Designing an antibody Fv against acylphosphatase

Target, acylphosphatase from Acetobacteraceae: MIAKSLILTGRVQGVGFRDWMMVRARRLGLAGWVRNRRDGSLEALVAGDAPAVEELLRACRRGPPGAEVVTVTEDFAEPPVEPGFVKRPTAAVAGQG

Starting Fv: VH: EVQLVESGGGLVQPGRSLTLSCGASGFTFSNLIMHWVRQAPGKGLEWVSGIRPINGRIGYADSVKGRFIISRDNAKNSLYLHMRSLTAEDTALYYCAKETVSPGNLDEYSIYWGQGTLVTVSS VL: QSVLTQPPSVSAAPGQKVAISCSGSTSKYKNLDISWYQQFPGTAPKLLLYDDKKRPSGIPDRFSGSKSGTSATLGITGLQTGDEAVYFCSTSDAYFVVMLFGGGTKLTVL

Co-folded model of the target and the binder:
């Protein structure tokens, strides 16, 4: 089991990316969350078995139709404490909960 | 088509141990969790335990925690339930269940059930 | 309690409709998707709905589902005598490895 913090840049907002990621994360048995950031990026916490996390990361480089992902930055993170994979409100400041 | 076959049930005295097996056959694309679910006669469904397929996290219902041990043998495509300290409250039909998704279409979800193996705990 | 609560029984005439409720309290599982199962006597449960409202192949559209907050509903229209069964709601999470079932609702078609 691993947990990663993700930052995606490019055309990643307004293209249904959060809903798209939520469905796929849930099917892969992953826990965490996804949200927009005020700087136009997409932020996520993703936790689960390493192959499932890598599969989601691979899918995120393409994203939903209409997305244009420029960078995907990943760092190790603390695992989530609550079940599920959910959308969170837009962050007022980068990296703030 | 996926088929699940449970075995190892029977009549056992209280306080004794029993091991259930579930053999899986047929092709699956991707596995999420395998489960043991039981149903006492005339009662509802009760989740017992689950295991992620790659030696991941294991879950137990509170009613069996510390007494039951779930395990999996990926080479034999088999799931096990080692039951210790059995009581009359463990009498039930024990189902094996397998949640799967298609690797090519993560919107497709399936769950497969066996026919169950009966465990009777009685003096 | 953090269990899924269902009415023990419901009934309606052939051709009518019913709704079967499934409610969780303020459970930590409130954000999880609901599945619905149909069980006839002597058989294994059969998946009717997953992801709150999606039907597997072979399930007719007279079975429908919805979820609002911690409450979910299975709707059945055009009731048939062959719909007499016990219906369970369920939720699961693969990361924490947990599965919960409601107590079941016996549907009688009069």
């Amino acid at each position: 089991m691993i947990a990663k913090s993700l930052i995606l840049t490019g055309r990643v907002q307004g293209v249904g990316f959060r809903d798209w990621m939520m469905v796929r994360a849930r099917r892969l048995g992953l826990a965490g969350w996804v949200r927009n950031r005020r700087d136009g990026s997409l932020e996520a916490l993703v936790a689960g078995d390493a192959p499932a996390v890598e599969e989601l990361l691979r899918a995120c480089r393409r994203g939903p139709p209409g997305a244009e992902v420029v960078t995907v930055t990943e760092d190790f993170a603390e695992p989530p404490v609550e079940p599920g994979f959910v959308k969170r409100p837009t962050a007022a400041v980068a990296g703030q909960g | 088509e996926v088929q699940l076959v449970e075995s190892g049930g029977g009549l056992v005295q209280p306080g004794r141990s029993l091991t259930l097996s579930c053999g899986a056959s047929g092709f699956t694309f991707s596995n999420l969790i395998m489960h043991w679910v039981r149903q006492a006669p005339g009662k509802g469904l009760e989740w017992v335990s689950g295991i992620r397929p790659i030696n991941g996290r294991i879950g137990y219902a509170d009613s069996v925690k510390g007494r039951f041990i779930i395990s999996r043998d990926n080479a034999k495509n088999s799931l096990y339930l080692h039951m210790r300290s059995l009581t009359a409250e463990d009498t039930a039909l024990y189902y094996c269940a397998k949640e799967t998704v298609s690797p090519g279409n993560l919107d497709e979800y399936s769950i497969y059930w066996g026919q169950g193996t009966l465990v009777t705990v009685s003096s | 309690q953090s269990v899924l609560t269902q009415p023990p029984s419901v009934s309606a005439a052939p051709g009518q409709k019913v709704a079967i409720s499934c409610s969780g309290s303020t459970s930590k599982y409130k954000n999880l998707d609901i599945s619905w199962y149909q069980q006839f006597p002597g058989t294994a449960p059969k998946l009717l709905l997953y992801d709150d409202k999606k039907r597997p192949s072979g399930i007719p559209d007279r079975f429908s589902g919805s979820k609002s907050g911690t409450s979910a509903t299975l709707g059945i229209t055009g009731l048939q005598t062959g719909d007499e069964a016990v219906y369970f709601c369920s939720t699961s999470d693969a990361y924490f490895v947990v599965m919960l079932f409601g107590g079941g609702t016996k549907l009688t078609v009069l």

The site combines helical target residues (M22, V23, R24, R26, R27, L28, P51, A52, E55, A59), strand residues (A31, A47) and loop residues (M1, G29, L30, D49, P83, G84). Every structure and binding effect here is computed, and none is measured.

Binder residues are marked HC (heavy chain) or LC (light chain) and numbered sequentially along each chain; unmarked residues are the target's. Each step makes swaps in the parent, the best design so far. The starting Fv has no reliably modelled binding position.

1. Q: Is L to I at LC position 32 predicted to strengthen or weaken binding?

A: Predicted to strengthen it, so the swap is kept. The Fv now settles onto the target, although LC I32, in CDR-L1, only grazes R26. So light a contact does not explain the gain.

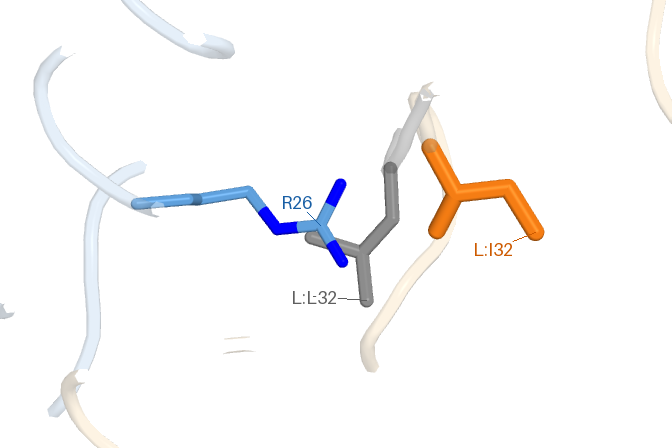
LC L32I beside R26, with the old side chain gray, the new one orange and target residues blue. In every panel, a dashed line is a polar contact in that particular model; the text goes by what most predictions agree on, which may be fewer bonds.

2. Q: Are G to F at HC position 104, Y to G at HC 109 and A to T at LC 94 together favourable or unfavourable for predicted binding?

A: Strongly unfavourable, and the parent stays. In its CDR-H3, HC G104 brushes E55 and HC Y109 rests against R27, while LC A94 in CDR-L3 makes a backbone-to-backbone hydrogen bond with R26. The variant cannot be placed reliably. Added bulk or the missing tyrosine ring could be responsible.

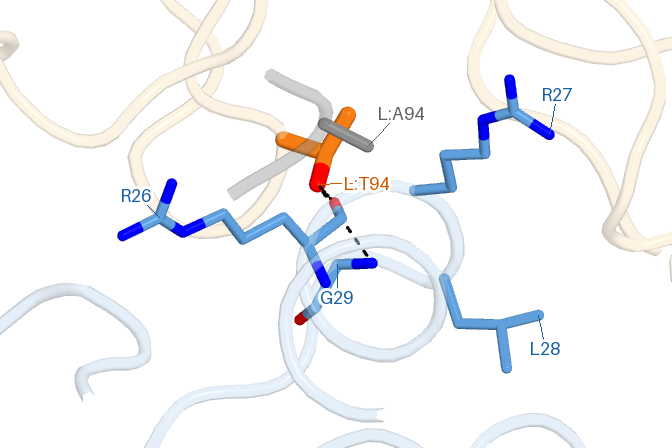
LC A94T with R26, R27, L28 and G29.

3. Q: Is predicted binding diminished by I to T at HC position 58, Y to F at LC 29 and F to R at LC 96?

A: Yes, greatly, and all are dropped. HC I58 (CDR-H2) and LC Y29 (CDR-L1) have no lasting target contact, but LC F96 (CDR-L3) lies against P83 and G84. No dependable complex emerges. Charged arginine plausibly suits that proline-glycine surface less than a flat ring, though its effect is not isolated.

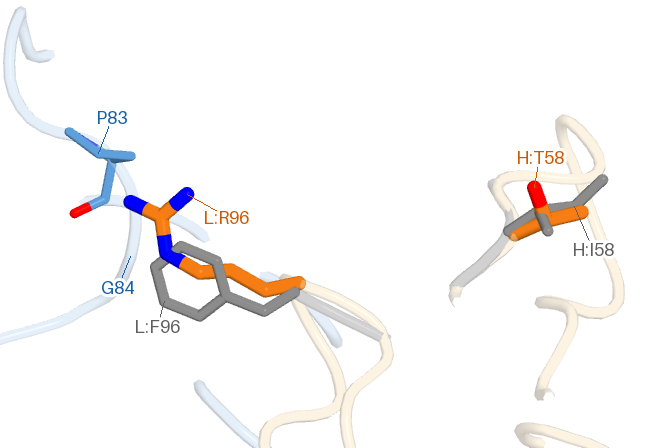
Overlay of LC F96R and HC I58T, with P83 and G84.

4. Q: For predicted binding, is L to R at HC position 32 better, worse or a tie?

A: Much worse, so the parent stands. HC L32, in CDR-H1, sits against R27, and with arginine the Fv has no clear placement. In this parent, the swap may bring two positive charges too close.

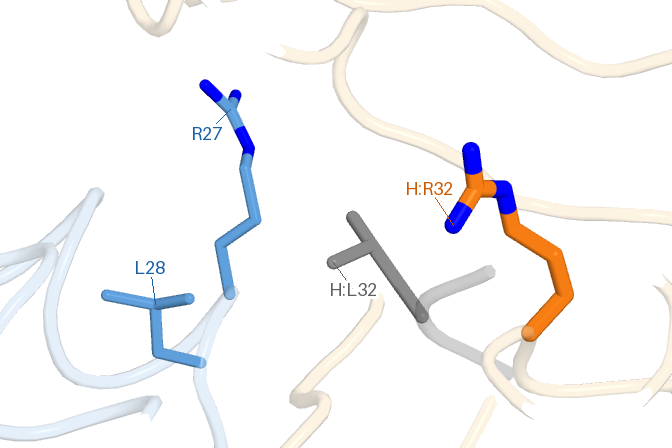
Overlay of HC L32R, with R27 and L28.

5. Q: Are N to S at HC position 105, L to F at HC 106 and Y to P at HC 109 predicted to be deleterious to binding?

A: Yes, severely, and none is kept. In the parent's CDR-H3, HC N105 skims E55 and HC Y109 leans on R27. HC L106 nestles among R24, L28 and E55, with its backbone hydrogen-bonded to R27. The variant has no trustworthy pose. The larger ring may fit poorly, or proline may reshape the loop.

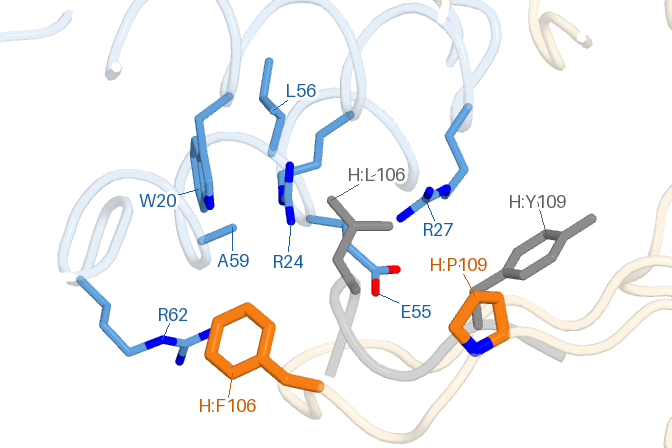
Overlay of HC L106F and HC Y109P, with target residues including R24, R27, E55 and A59.

6. Q: Are D to F at LC position 51 and Y to W at LC 95 expected to strengthen or weaken binding?

A: Expected to strengthen it, and both carry forward. LC 51, in CDR-L2, trades a salt bridge with R27 for packing against it, while HC D107 and LC D33 gain salt bridges to that arginine. LC Y95 covers G29, A31, P83 and G84; tryptophan loses G84 but adds M1 and L30. Its broader ring plausibly suits this largely nonpolar patch, though the swaps share the credit. Also lost are HC Y109's packing on R27 and the hydrogen bonds from HC N55 to D49 and from the LC N31 backbone to R26.

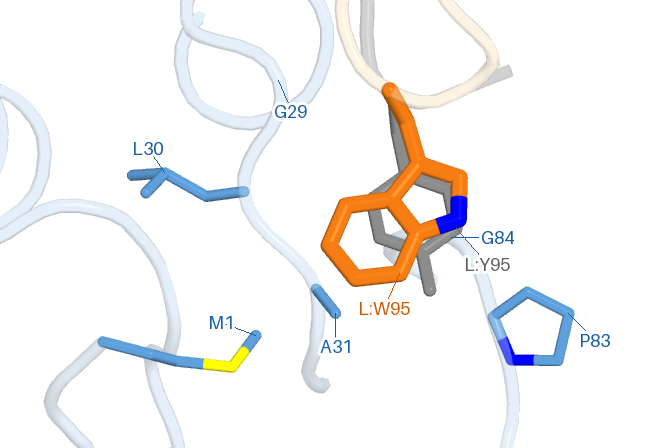
LC Y95W with M1, G29, L30, A31, P83 and G84.

7. Q: Do G to M at HC position 104, F to W at LC 51 and A to W at LC 94 look favourable or unfavourable for modelled binding?

A: Highly unfavourable, so the parent is unchanged. There, the HC G104 backbone hydrogen-bonds to E55, LC F51 lies against R27, and LC A94 lightly touches R26 through G29. The variant finds no convincing position. Every swap adds bulk near the target, so crowding is a reasonable guess.

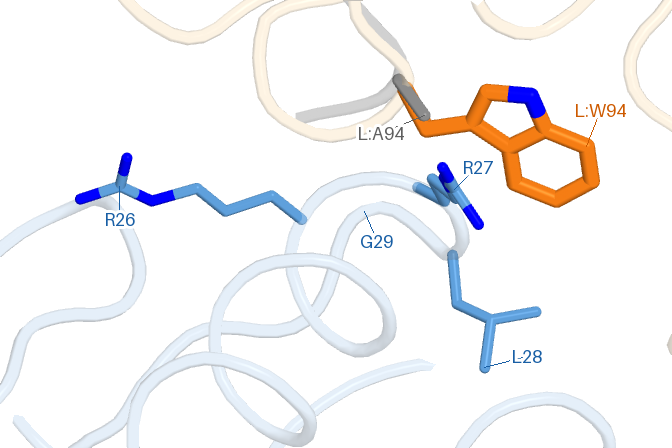
Overlay of LC A94W, with R26, R27, L28 and G29.

8. Q: Is predicted binding diminished by G to P at HC position 104 and F to D at LC 51?

A: Yes, sharply, and both are discarded. The Fv can no longer be placed with confidence. Proline lacks a backbone NH, which could cost HC 104 its hydrogen bond to E55. Aspartate removes the LC 51 ring from R27, but earlier parents tolerate it, making proline the likelier cause.

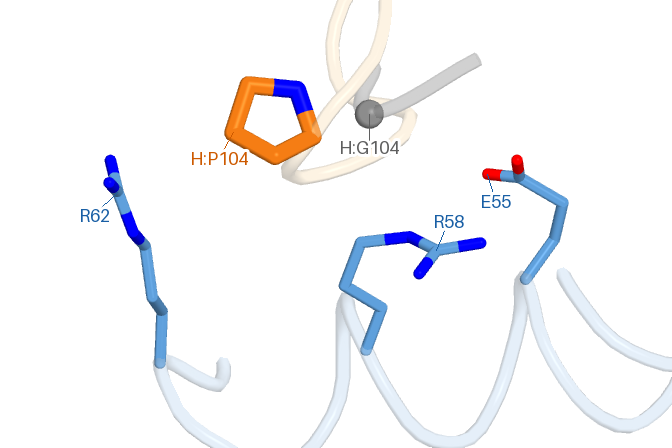
HC G104P with E55, R58 and R62.

9. Q: Is L to N at HC position 106 better, worse or a tie for predicted binding?

A: Far worse, and leucine stays. It fits among R24, L28, E55 and A59, whereas asparagine yields no reliable complex. A polar amide is probably a poor match for L28, A59 and the carbon stems of the two charged residues.

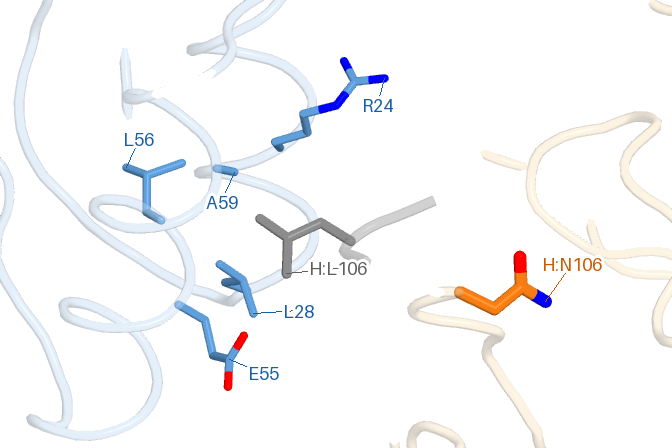
Overlay of HC L106N, with R24, L28, E55, L56 and A59.

10. Q: Is L to R at HC position 32, made in the current parent, predicted to be deleterious to binding?

A: No; it is advantageous and is kept. HC L32 now lies against L28, and arginine makes no lasting target contact. R27 gains a salt bridge with HC E99 and packing from HC V101, but loses HC D107 and LC F51. The HC L106 backbone gains a hydrogen bond to R24, while HC R52 loses one to the L28 backbone. The benefit seems indirect. This reverses step 4, perhaps because the step 6 swaps alter the surroundings of R27.

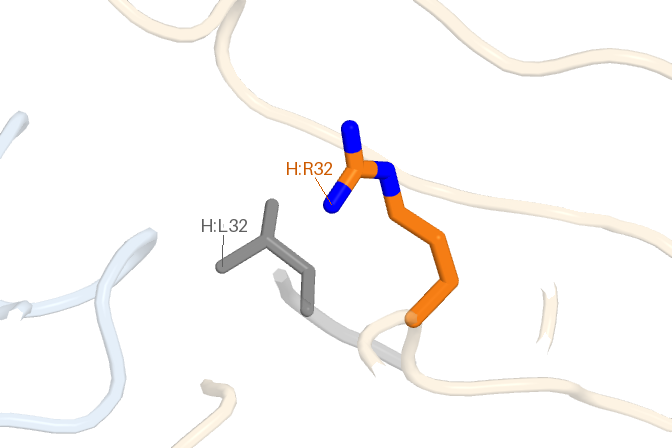
Overlay of HC L32R, with no target residue close enough to draw.

11. Q: Is S to T at HC position 102 predicted to strengthen or weaken binding?

A: Predicted to strengthen it, giving a new parent. Serine in this CDR-H3 position just brushes E55, and threonine has no steady target contact. The contacts offer no explanation, though a branched side chain might steady the loop.

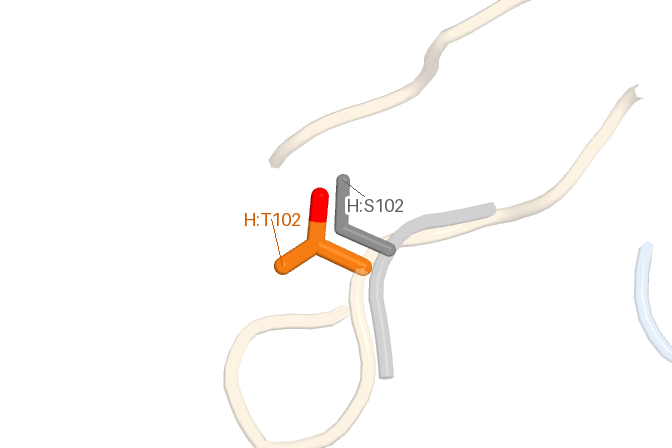
HC S102T, with no target residue close enough to draw.

12. Q: Is I to F at LC position 32 favourable or unfavourable for predicted binding?

A: Unfavourable, so the parent keeps isoleucine. Phenylalanine packs against R26, which isoleucine only grazes. The contacts do not account for the loss, and closer packing alone is evidently no guarantee of improvement.

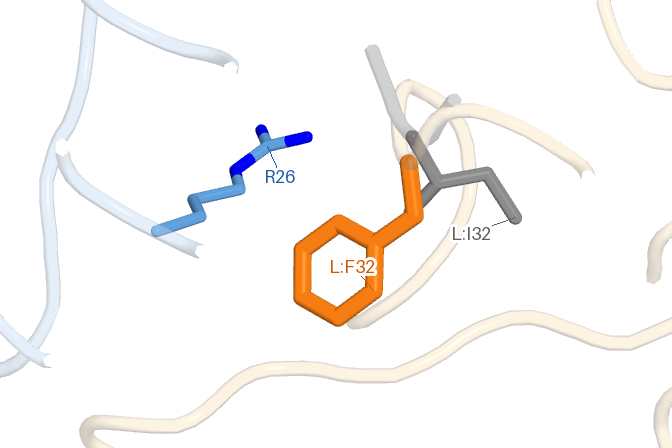
LC I32F with R26.

13. Q: Is predicted binding diminished by S to R at LC position 92, D to N at LC 93 and W to T at LC 95?

A: Yes, and these CDR-L3 swaps are dropped. LC S92 hydrogen-bonds to R27, and arginine bonds to that residue's backbone. Neutral LC N93 loses the salt bridge to R26. LC T95 touches G29 and hydrogen-bonds to the L30 backbone, but gives up tryptophan's cover of M1, A31, P83 and G84. Elsewhere, HC D107 replaces HC E99 at R27, and hydrogen bonds from HC R52 and HC L106 change partners. The lost ring and charge are plausible causes, but cannot be separated.

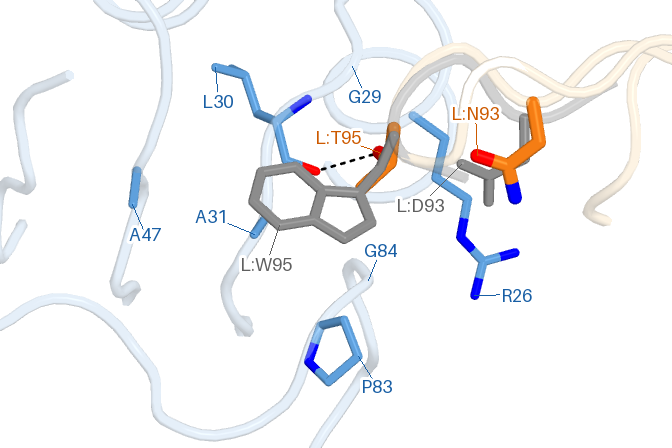
LC W95T and LC D93N, with target residues including R26, G29, L30 and P83.

14. Q: Better, worse or a tie: how does L to P at HC position 106 fare in predicted binding?

A: Worse, so the parent stands. Leucine contacts R24, E55, L56 and A59, and its backbone hydrogen-bonds to R24. Proline keeps only A59. R26 gains a salt bridge from LC D33 and a backbone hydrogen bond from LC S92, apparently too little to compensate. With step 9, this suggests the spot needs both leucine's reach and its nonpolar character.

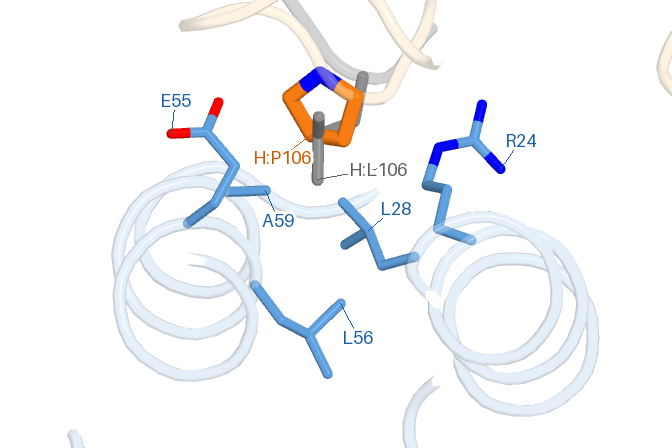
HC L106P with R24, L28, E55, L56 and A59.

15. Q: Are M to E at HC position 34, N to L at LC 31 and I to F at LC 32 predicted to be deleterious to binding?

A: No; they are advantageous and all are kept. HC 34, in CDR-H1, has no steady target contact before or after. LC 31 loses its contact with M22, while LC F32 now rests on both V23 and R26. HC R32 gains a hydrogen bond to the R27 backbone, HC R52 shifts its bond from the G29 backbone to that of L28, and HC N55 packs against D49. The links from HC E99 to R27 and from the HC L106 backbone to R24 disappear. Since phenylalanine alone lowers predicted binding in step 12, the gain appears to depend on at least one accompanying swap.

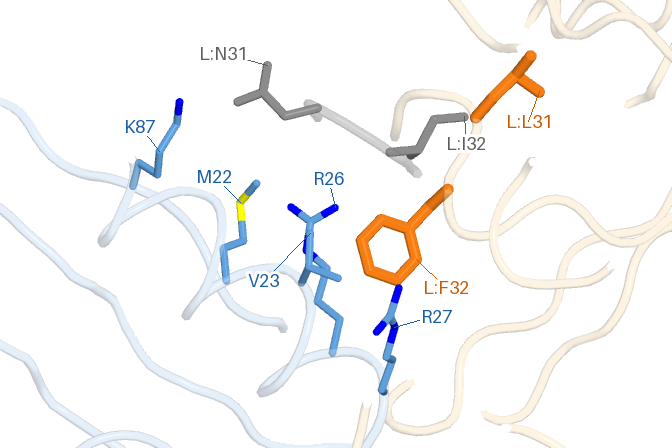
LC I32F and LC N31L, with M22, V23, R26, R27 and K87.

The best design overall comes from step 15, with a confidently modelled interface and far better predicted binding than the start. It carries HC L32R, M34E and S102T, and LC N31L, L32F, D51F and Y95W.

Final Fv: VH: EVQLVESGGGLVQPGRSLTLSCGASGFTFSNRIEHWVRQAPGKGLEWVSGIRPINGRIGYADSVKGRFIISRDNAKNSLYLHMRSLTAEDTALYYCAKETVTPGNLDEYSIYWGQGTLVTVSS VL: QSVLTQPPSVSAAPGQKVAISCSGSTSKYKLFDISWYQQFPGTAPKLLLYFDKKRPSGIPDRFSGSKSGTSATLGITGLQTGDEAVYFCSTSDAWFVVMLFGGGTKLTVL

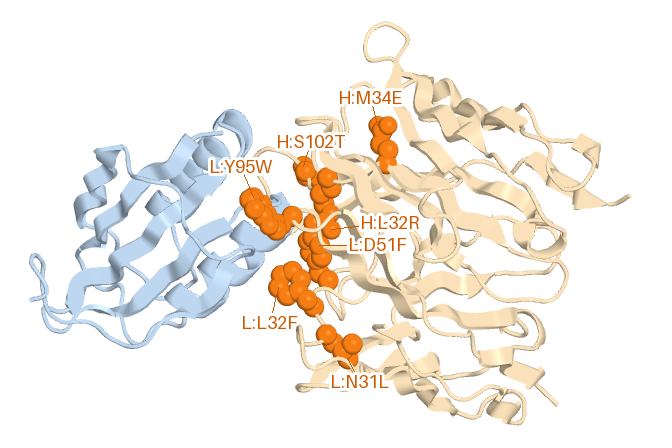
The final complex, target pale blue and binder pale orange, with side chains that differ from the start as orange spheres.

What does this target want? The predictions favour leucine at HC 106, against R24, L28 and E55, beside a glycine at HC 104 whose backbone bonds to E55. They favour acids facing the arginines, HC D107 at R24 and R27 and LC D33 at R27, with the LC F51 ring alongside. Aromatic LC W95 and LC F96 cover the patch formed by M1, G29 to A31, P83 and G84. In CDR-H2, HC R52 and HC N55 give D49 polar partners, and HC I54 packs against D49 and P51.

The predictions disfavour asparagine or proline at HC 106. Less certainly, because the swaps come in groups, they argue against replacing HC G104, enlarging LC A94 or removing the rings at LC 95 and 96. Arginine at HC 32 and phenylalanine at LC 32 are favoured only in some backgrounds, so each needs judging alongside the rest of the design.